Scientist: The starting design is a 93-residue minibinder against a polymerase nucleotidyl transferase domain-containing protein from Candidatus Acetothermia bacterium, possibly just one domain of it.

Target: MGTSLAERREQCAAALERALELAISRLAELPEVEKLVVFGSYQRGSRDLFTDLDLLVVIRSTEGFLERMQRLYGLLAGTGVDLDLFAYTPEEIEENMSRPFFRRILAEGEVIHEKRG

Starting binder: PSEEEEEEDKKRKAEIKARLEEAKKEFEKAKKKVEENGDTLSKEEKERYEKLEFNYFKFEKAANIFLSRPEGNKKNFEFLVRLVKKALKYVLN

Predicted structure:
């Protein structure tokens, strides 16, 4: 008696959706967070055990990049899924627009939270 | 800071340098494979390359900052080790 393949996929999808909702709620409380973008396999519809949540966080910050990343990973601890965070200031995004991966994230990613004004 | 802490900082920096060189080599190898095989790559292979690329550049940025500092602290070192392990998870076979 084992869980069917279809049931396991539904469980993965539910876990990923819940983890994304938690990530949004925790990050949207931060006034310095300007935008959240989901990209990668989750954004394209993947919902298996190997699906990560890939999140770009556009954040106003005077923290160094290392400290900023450590803080945000800490805020998202315990979501239960494999999660990739990419936390950049608007200035850092502009500095890196020559790199194809930044252009692809911004062109193809889905904005799931954006602060107005 | 003690002489023991300074020696540990040097060892941490040396290891991060070595890991950055390894990660760069793996990323460039994957990039070449993608360039040579173009549209013949499966959707899954393109997805793995995309993840490798994103995680490599995240690690590269963090590593360069760590190496530019006069001190290499243990907490930042441990975080960088986790980042590079994540990046190398997506190496194309």
């Amino acid at each position: 008696m084992g869980t069917s393949l279809a049931e396991r996929r539904e469980q993965c999808a539910a876990a990923l959706e819940r983890a994304l909702e938690l990530a949004i709620s925790r990050l949207a409380e931060l006034p310095e967070v300007e935008k959240l973008v989901v990209f990668g396999s989750y954004q394209r519809g993947s919902r298996d055990l190997f699906t990560d949540l890939d999140l770009l966080v556009v954040i106003r910050s005077t923290e160094g990049f290392l400290e900023r990343m450590q803080r945000l990973y800490g805020l998202l601890a315990g979501t239960g899924v494999d999660l990739d965070l990419f936390a950049y200031t608007p200035e850092e995004i502009e500095e890196n627009m020559s790199r194809p991966f930044f252009r692809r994230i911004l062109a193809e990613g889905e904005v799931i939270h954006e602060k107005r004004g | 800071p003690s002489e023991e802490e300074e020696e540990e900082d040097k060892k941490r920096k040396a290891e991060i340098k070595a890991r950055l060189e390894e990660a760069k080599k793996e990323f460039e190898k994957a990039k070449k494979k993608v360039e040579e095989n173009g549209d013949t790559l499966s959707k899954e292979e393109k997805e793995r390359y995309e993840k490798l690329e994103f995680n490599y550049f995240k690690f590269e940025k963090a590593a360069n900052i760590f190496l530019s500092r006069p001190e290499g602290n243990k907490k930042n070192f441990e975080f960088l080790v986790r980042l590079v392990k994540k990046a190398l998870k997506y190496v194309l076979n």

How does it sit?

Colleague: Its second helix crosses the target's Phe39, Phe65, Phe86 and Phe101, with salt bridges around them. Its third meets the target helix bearing Leu66 and Tyr73. Every structure and binding outcome here is computed, not measured.

Scientist: I'll name binder residues to replace and the target residues they touch. Phe79 rests against Leu66, Met69, Gln70 and Tyr73. What does Phe79Asp do?

Colleague: Predicted binding is greatly reduced, and no reliable pose emerges. A short, charged side chain probably cannot cover that largely hydrophobic patch.

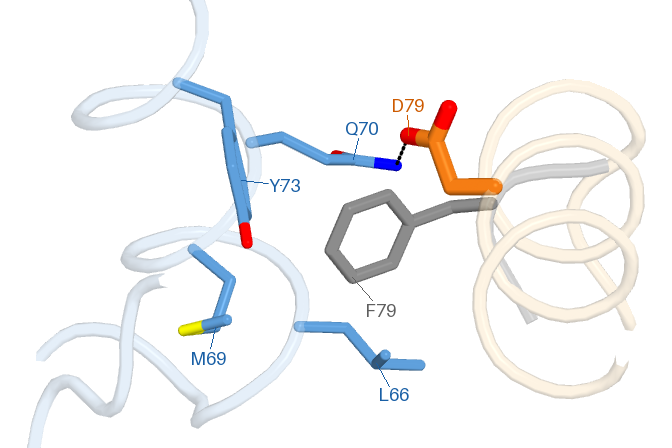
Phe79Asp by Leu66, Met69, Gln70 and Tyr73, with the old side chain gray, the new one orange and target residues blue. The close-ups each come from a single predicted structure, whose polar contacts are dashed; only those that persist from model to model count as bonds in the text.

Scientist: Glu50 forms a salt bridge with Arg44, while Phe54 contacts Phe39, Phe86, Phe101 and Ile105. What about Glu50Val with Phe54Ile?

Colleague: Predicted binding is sharply reduced. Val50 only grazes the target's Arg44 and Arg104, Ile54 misses Ile105, and the binder's Lys58 loses its hydrogen bond to Tyr73. Either replacement could be responsible.

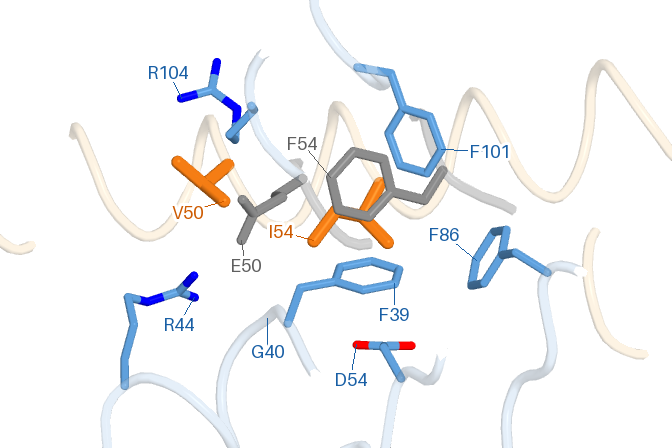
Phe54Ile and Glu50Val near Phe39, Arg44, Phe86, Phe101 and Arg104.

Scientist: Suppose Phe54Ile comes with Lys58Arg. Lys58 touches Met69 and Phe86, and hydrogen-bonds to Tyr73 and the Leu85 backbone.

Colleague: This mutant also has greatly reduced predicted binding. Ile54 keeps only Phe101, and Arg58 turns to the target's Asp54 and Asp84. Those salt bridges apparently cannot offset the lost packing and hydrogen bonds.

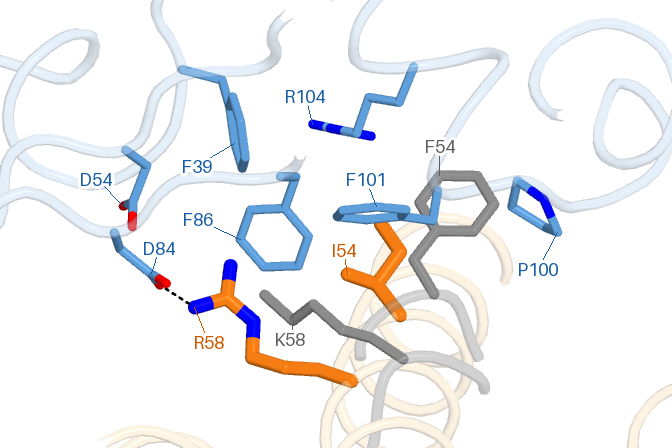
Lys58Arg and Phe54Ile near Asp54, Asp84 and Phe101, with the old binder laid onto the new pose.

Scientist: Lys61 lies against Phe65 and Tyr88 and pairs with Glu92. How does Lys61Arg fare with Phe79Tyr, on the Leu66 patch?

Colleague: Predicted binding is heavily reduced. The pose is too uncertain to read contacts from, so the cause is unclear.

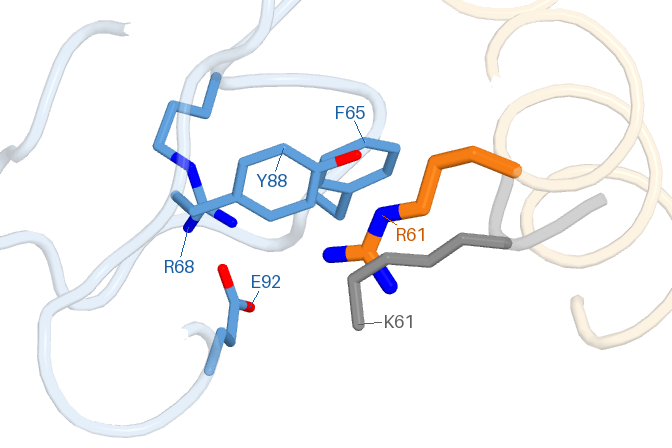
Lys61Arg near Phe65, Tyr88 and Glu92, with the mutant laid onto the earlier pose.

Scientist: The binder's Ile65 touches the target's Phe65. And Ile65Trp?

Colleague: That reduces predicted binding. Trp65 leaves Phe65 for Gly64, Leu66 and Glu67, and binder salt bridges to Glu67 and Asp82 disappear. The ring may be too bulky here.

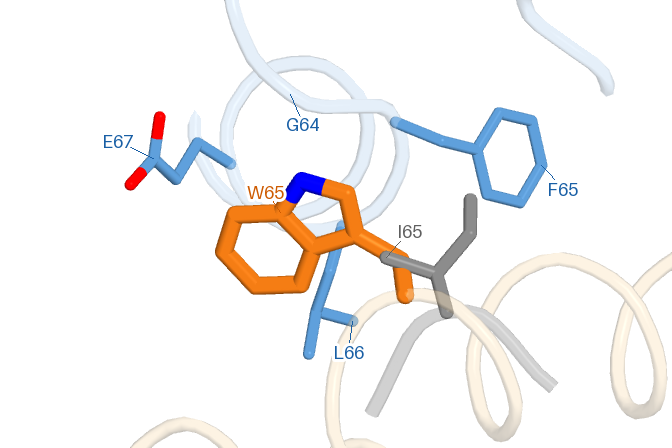
Ile65Trp beside Gly64, Phe65, Leu66 and Glu67.

Scientist: Take Glu50Asn, Glu60Asp and Phe79His together. The originals meet Arg44, Arg99 and the Leu66 patch, respectively.

Colleague: Predicted binding is reduced. Both salt bridges go, and His79 no longer reaches Leu66. Any of these losses could contribute.

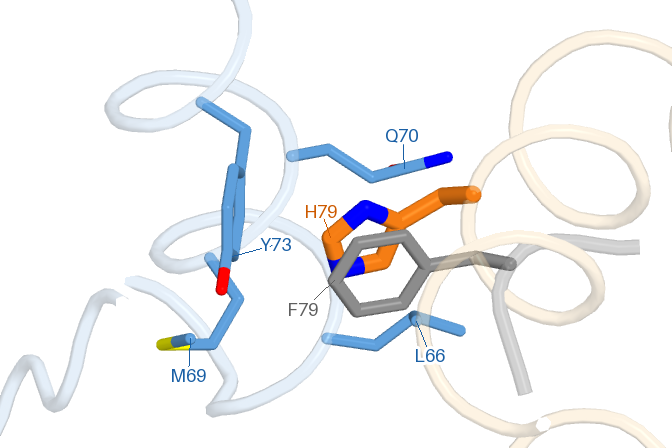
Phe79His by Leu66, Met69, Gln70 and Tyr73.

Scientist: What if Lys61, the partner of Glu92, is replaced alone, as Lys61Met?

Colleague: There is a large reduction in predicted binding. The pose shifts, with Met61 against the target's Phe65, Met69, Leu85 and Phe86, and the binder's Lys51 and Asn55 lose their aspartate partners. The lysine's charge may help position this baseline.

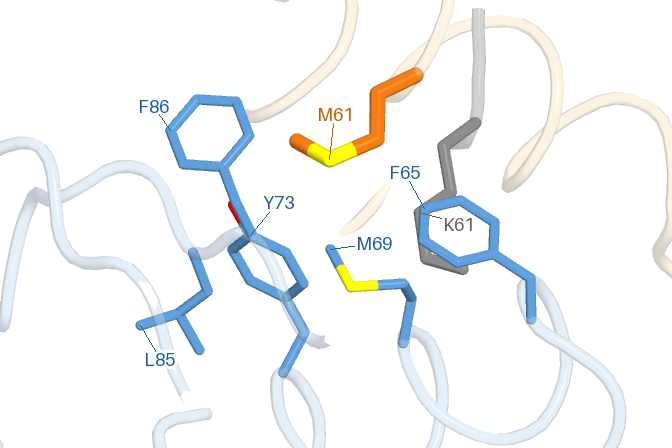
Lys61Met near Phe65, Met69, Leu85 and Phe86, with the old binder laid onto the new pose.

Scientist: And Phe79Tyr by itself, on the Leu66 patch?

Colleague: Predicted binding is reduced, though less than when Lys61Arg accompanies it. Tyr79 keeps the same partners, but the binder's Lys58 loses Met69. The added hydroxyl may fit poorly in these hydrophobic surroundings.

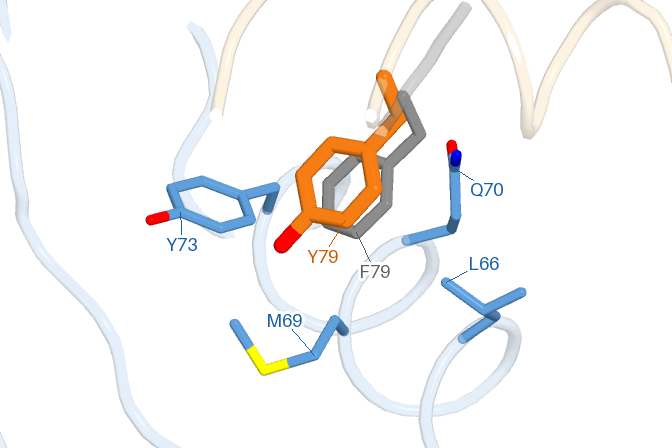
Phe79Tyr against Leu66, Met69, Gln70 and Tyr73.

Scientist: Asn76, on the third helix, touches Leu66 and hydrogen-bonds to Gln70. What comes of Asn76Asp?

Colleague: It improves predicted binding and becomes the baseline. The contacts stay the same, so they don't explain it. Perhaps the carboxylate accepts a stronger hydrogen bond from the target's Gln70.

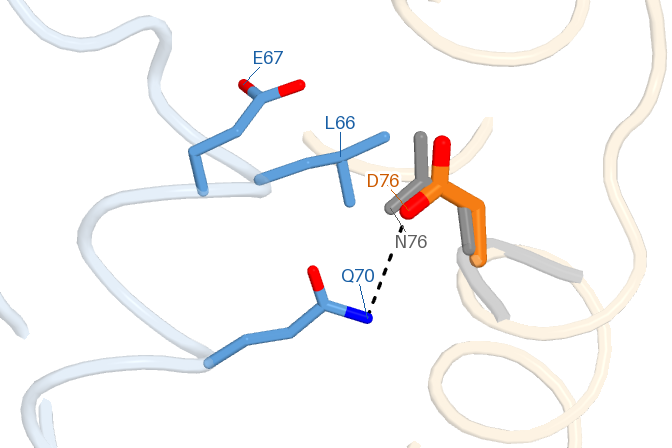
Asn76Asp near Leu66, Glu67 and Gln70.

Scientist: Consider Phe57Trp, Lys58His and Lys86Ile. Phe57 touches Arg99 and Phe101. Lys58 has its packing and hydrogen bonds, and now a salt bridge to Asp84. Lys86 pairs with Asp82 and Asp84.

Colleague: Together they reduce predicted binding. Trp57 leaves Phe101, His58 moves to Phe65 and Tyr88, and Ile86 merely touches Asp84. Removing two positive charges beside the target's aspartates may be costly.

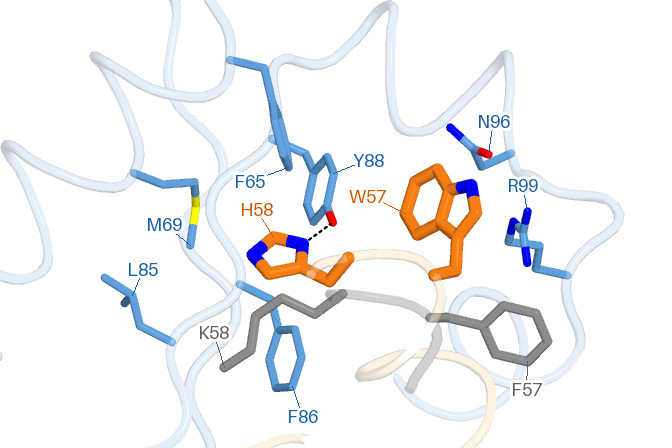
Lys58His and Phe57Trp near Phe65, Tyr88, Asn96 and Arg99.

Scientist: Glu50 still pairs with Arg44, and Asn55 hydrogen-bonds to Asp84. What about Glu50His plus Asn55His?

Colleague: Predicted binding is improved, and both carry forward into a new baseline. His50 lies against the target's Arg104 and hydrogen-bonds to it, while His55 contacts Asp84 and Phe86. The rings probably add packing, though their shares can't be separated.

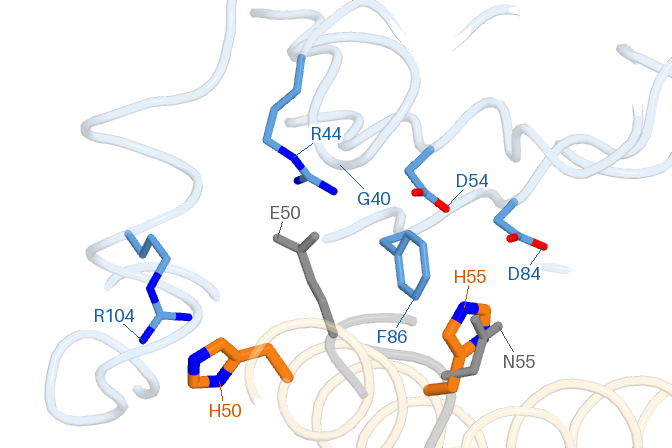
Asn55His and Glu50His near Arg44, Asp84, Phe86 and Arg104.

Scientist: Lys58 now touches Phe65, Met69 and Phe86, with hydrogen bonds to Tyr73 and Leu85. How does Lys58Arg do alone?

Colleague: Predicted binding is essentially unchanged, so the baseline stays. Arginine, also long and positive, reproduces those contacts.

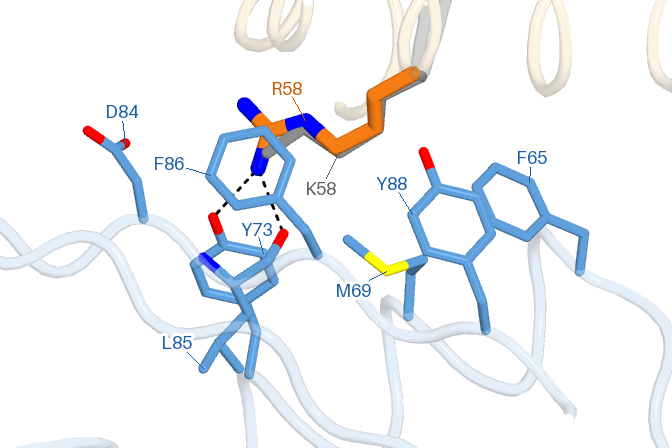
Lys58Arg among Phe65, Met69, Tyr73, Leu85 and Phe86.

Scientist: In this baseline, Lys61 touches only Phe65. What does Lys61Met do here?

Colleague: It leaves predicted binding about unchanged and isn't kept. Met61 rests on the target's Phe65, Tyr88 and Glu92. This time there is no salt bridge to lose, which may explain the different result.

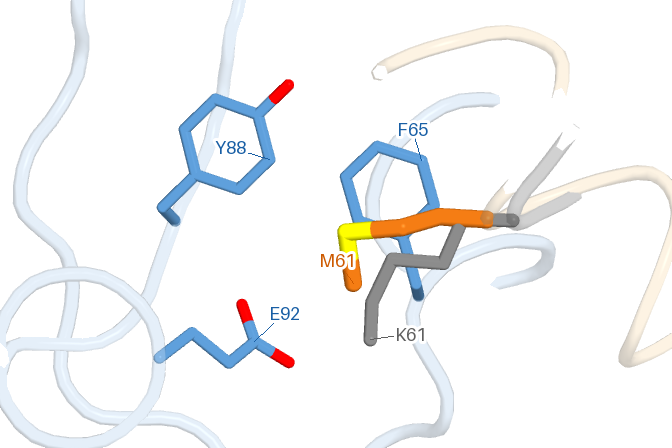
Lys61Met beside Phe65, Tyr88 and Glu92.

Scientist: Arg82, on the third helix, has no lasting target contact. And Arg82Phe?

Colleague: Predicted binding is much the same, so arginine stays. Phe82 reaches the target's Tyr73, but the binder's Lys86 loses a salt bridge to Asp52, possibly cancelling any gain.

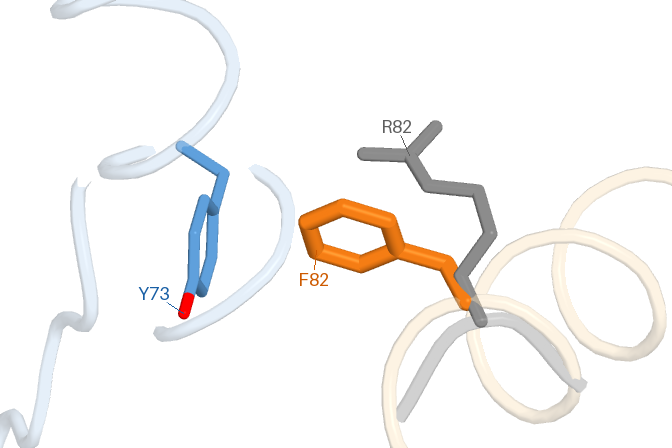
Arg82Phe beside Tyr73.

Scientist: Glu53 leans on Phe101. What happens with the charge reversal Glu53Lys?

Colleague: Predicted binding is reduced, although Lys53 still touches Phe101. A positive charge near the target's Arg99 and Arg104 is plausibly unfavorable.

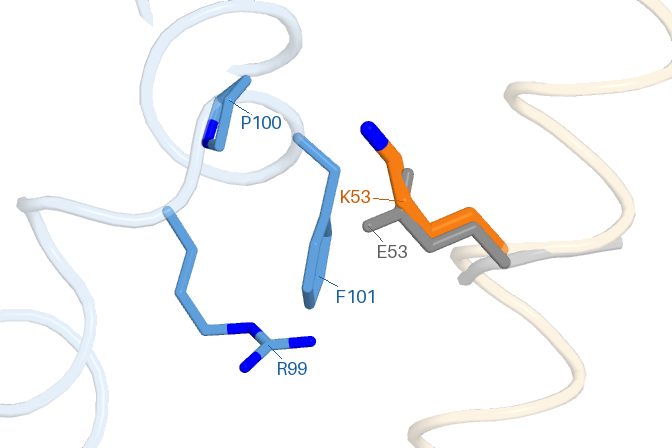
Glu53Lys near Arg99, Pro100 and Phe101.

Scientist: Glu47 forms a salt bridge with Arg44. How about Glu47Tyr?

Colleague: With predicted binding roughly unchanged, the baseline stands. Tyr47 contacts the target's Gly40 and hydrogen-bonds to the Ser41 backbone, apparently an even trade.

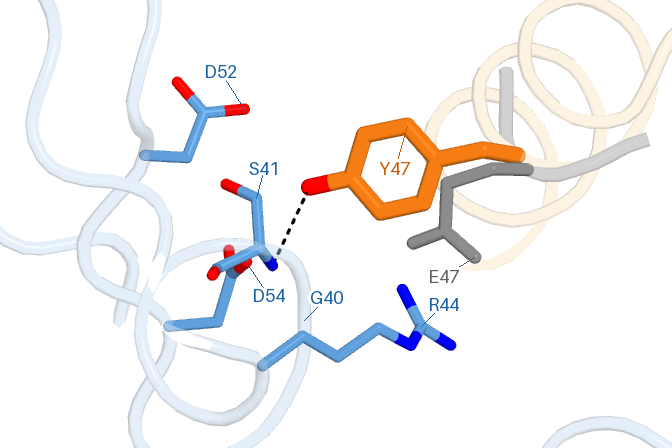
Glu47Tyr near Gly40, Ser41 and Arg44.

Scientist: Combine His50Phe, Lys58Arg and Lys61Met. His50 contacts Arg104, Lys58 sits between Phe65, Met69 and Phe86, and Lys61 touches Phe65.

Colleague: This mutant improves predicted binding and becomes the baseline. Phe50 spreads over the target's Phe101, Arg104 and Ile105, Arg58 adds a salt bridge to Asp84, and Met61 touches Phe65 and Tyr88. The latter two replacements are neutral singly, which points toward Phe50, but the three may act together.

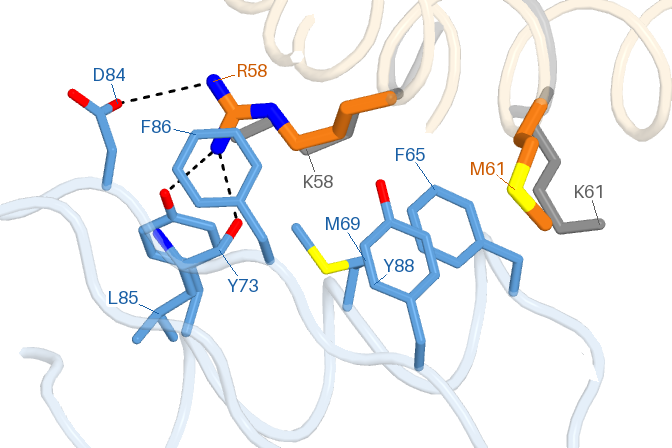
Lys58Arg and Lys61Met near Phe65, Asp84, Phe86 and Tyr88.

Scientist: Phe54 contacts Phe39, Asp54, Phe86, Phe101 and Ile105, and the loop residue Arg69 pairs with Glu67. What of Phe54Ile with Arg69Leu?

Colleague: Predicted binding is about unchanged, and neither is kept. Ile54 retains the target's three phenylalanines, while Leu69 has no stable contact. The binder's Phe50, now covering Ile105, may make the smaller side chain tolerable.

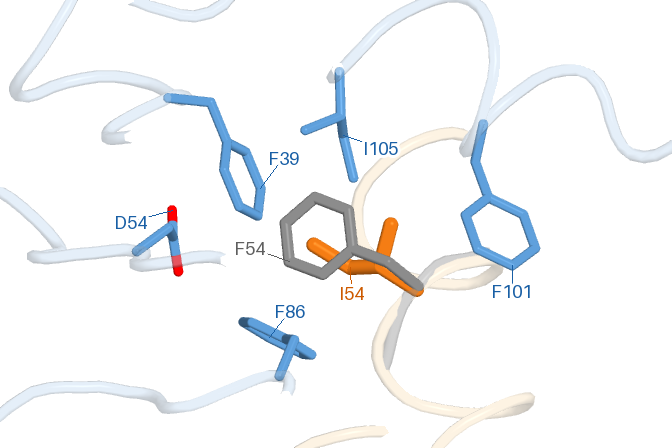
Phe54Ile among Phe39, Asp54, Phe86, Phe101 and Ile105.

Scientist: Which design is best overall?

Colleague: The one carrying Glu50Phe, Asn55His, Lys58Arg, Lys61Met and Asn76Asp. Its predicted binding is greatly improved over the start, with a confidently modelled interface.

Final binder: PSEEEEEEDKKRKAEIKARLEEAKKEFEKAKKKVEENGDTLSKEEKERYFKLEFHYFRFEMAANIFLSRPEGNKKDFEFLVRLVKKALKYVLN

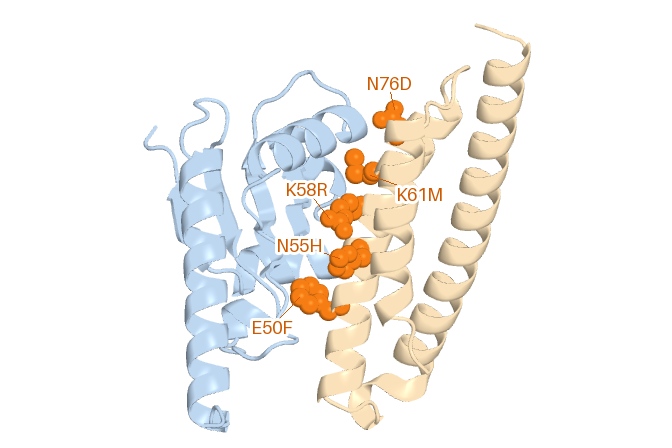
The final complex, with the target pale blue, the binder pale orange and side chains that differ from the start as orange spheres.

Scientist: So what does this target want from a binder?

Colleague: The predictions favor hydrophobic packing bordered by matched charges. Phenylalanines at binder positions 50, 54 and 57 cover the target surface around Phe101, and binder Phe79 suits the patch from Leu66 to Tyr73. Position 58 favors a long, positive side chain reaching Tyr73 and the Leu85 backbone. Aspartate suits 76, and histidine at 55 belongs to an improved pair. Methionine fits at 61 in baselines where lysine no longer pairs with the target's Glu92.

The predictions argue against polar or charged replacements at 79, tryptophan at 65 and lysine at 53. Shrinking 54 looks risky without hydrophobic support nearby, and an extra contact at the rim does not by itself improve predicted binding.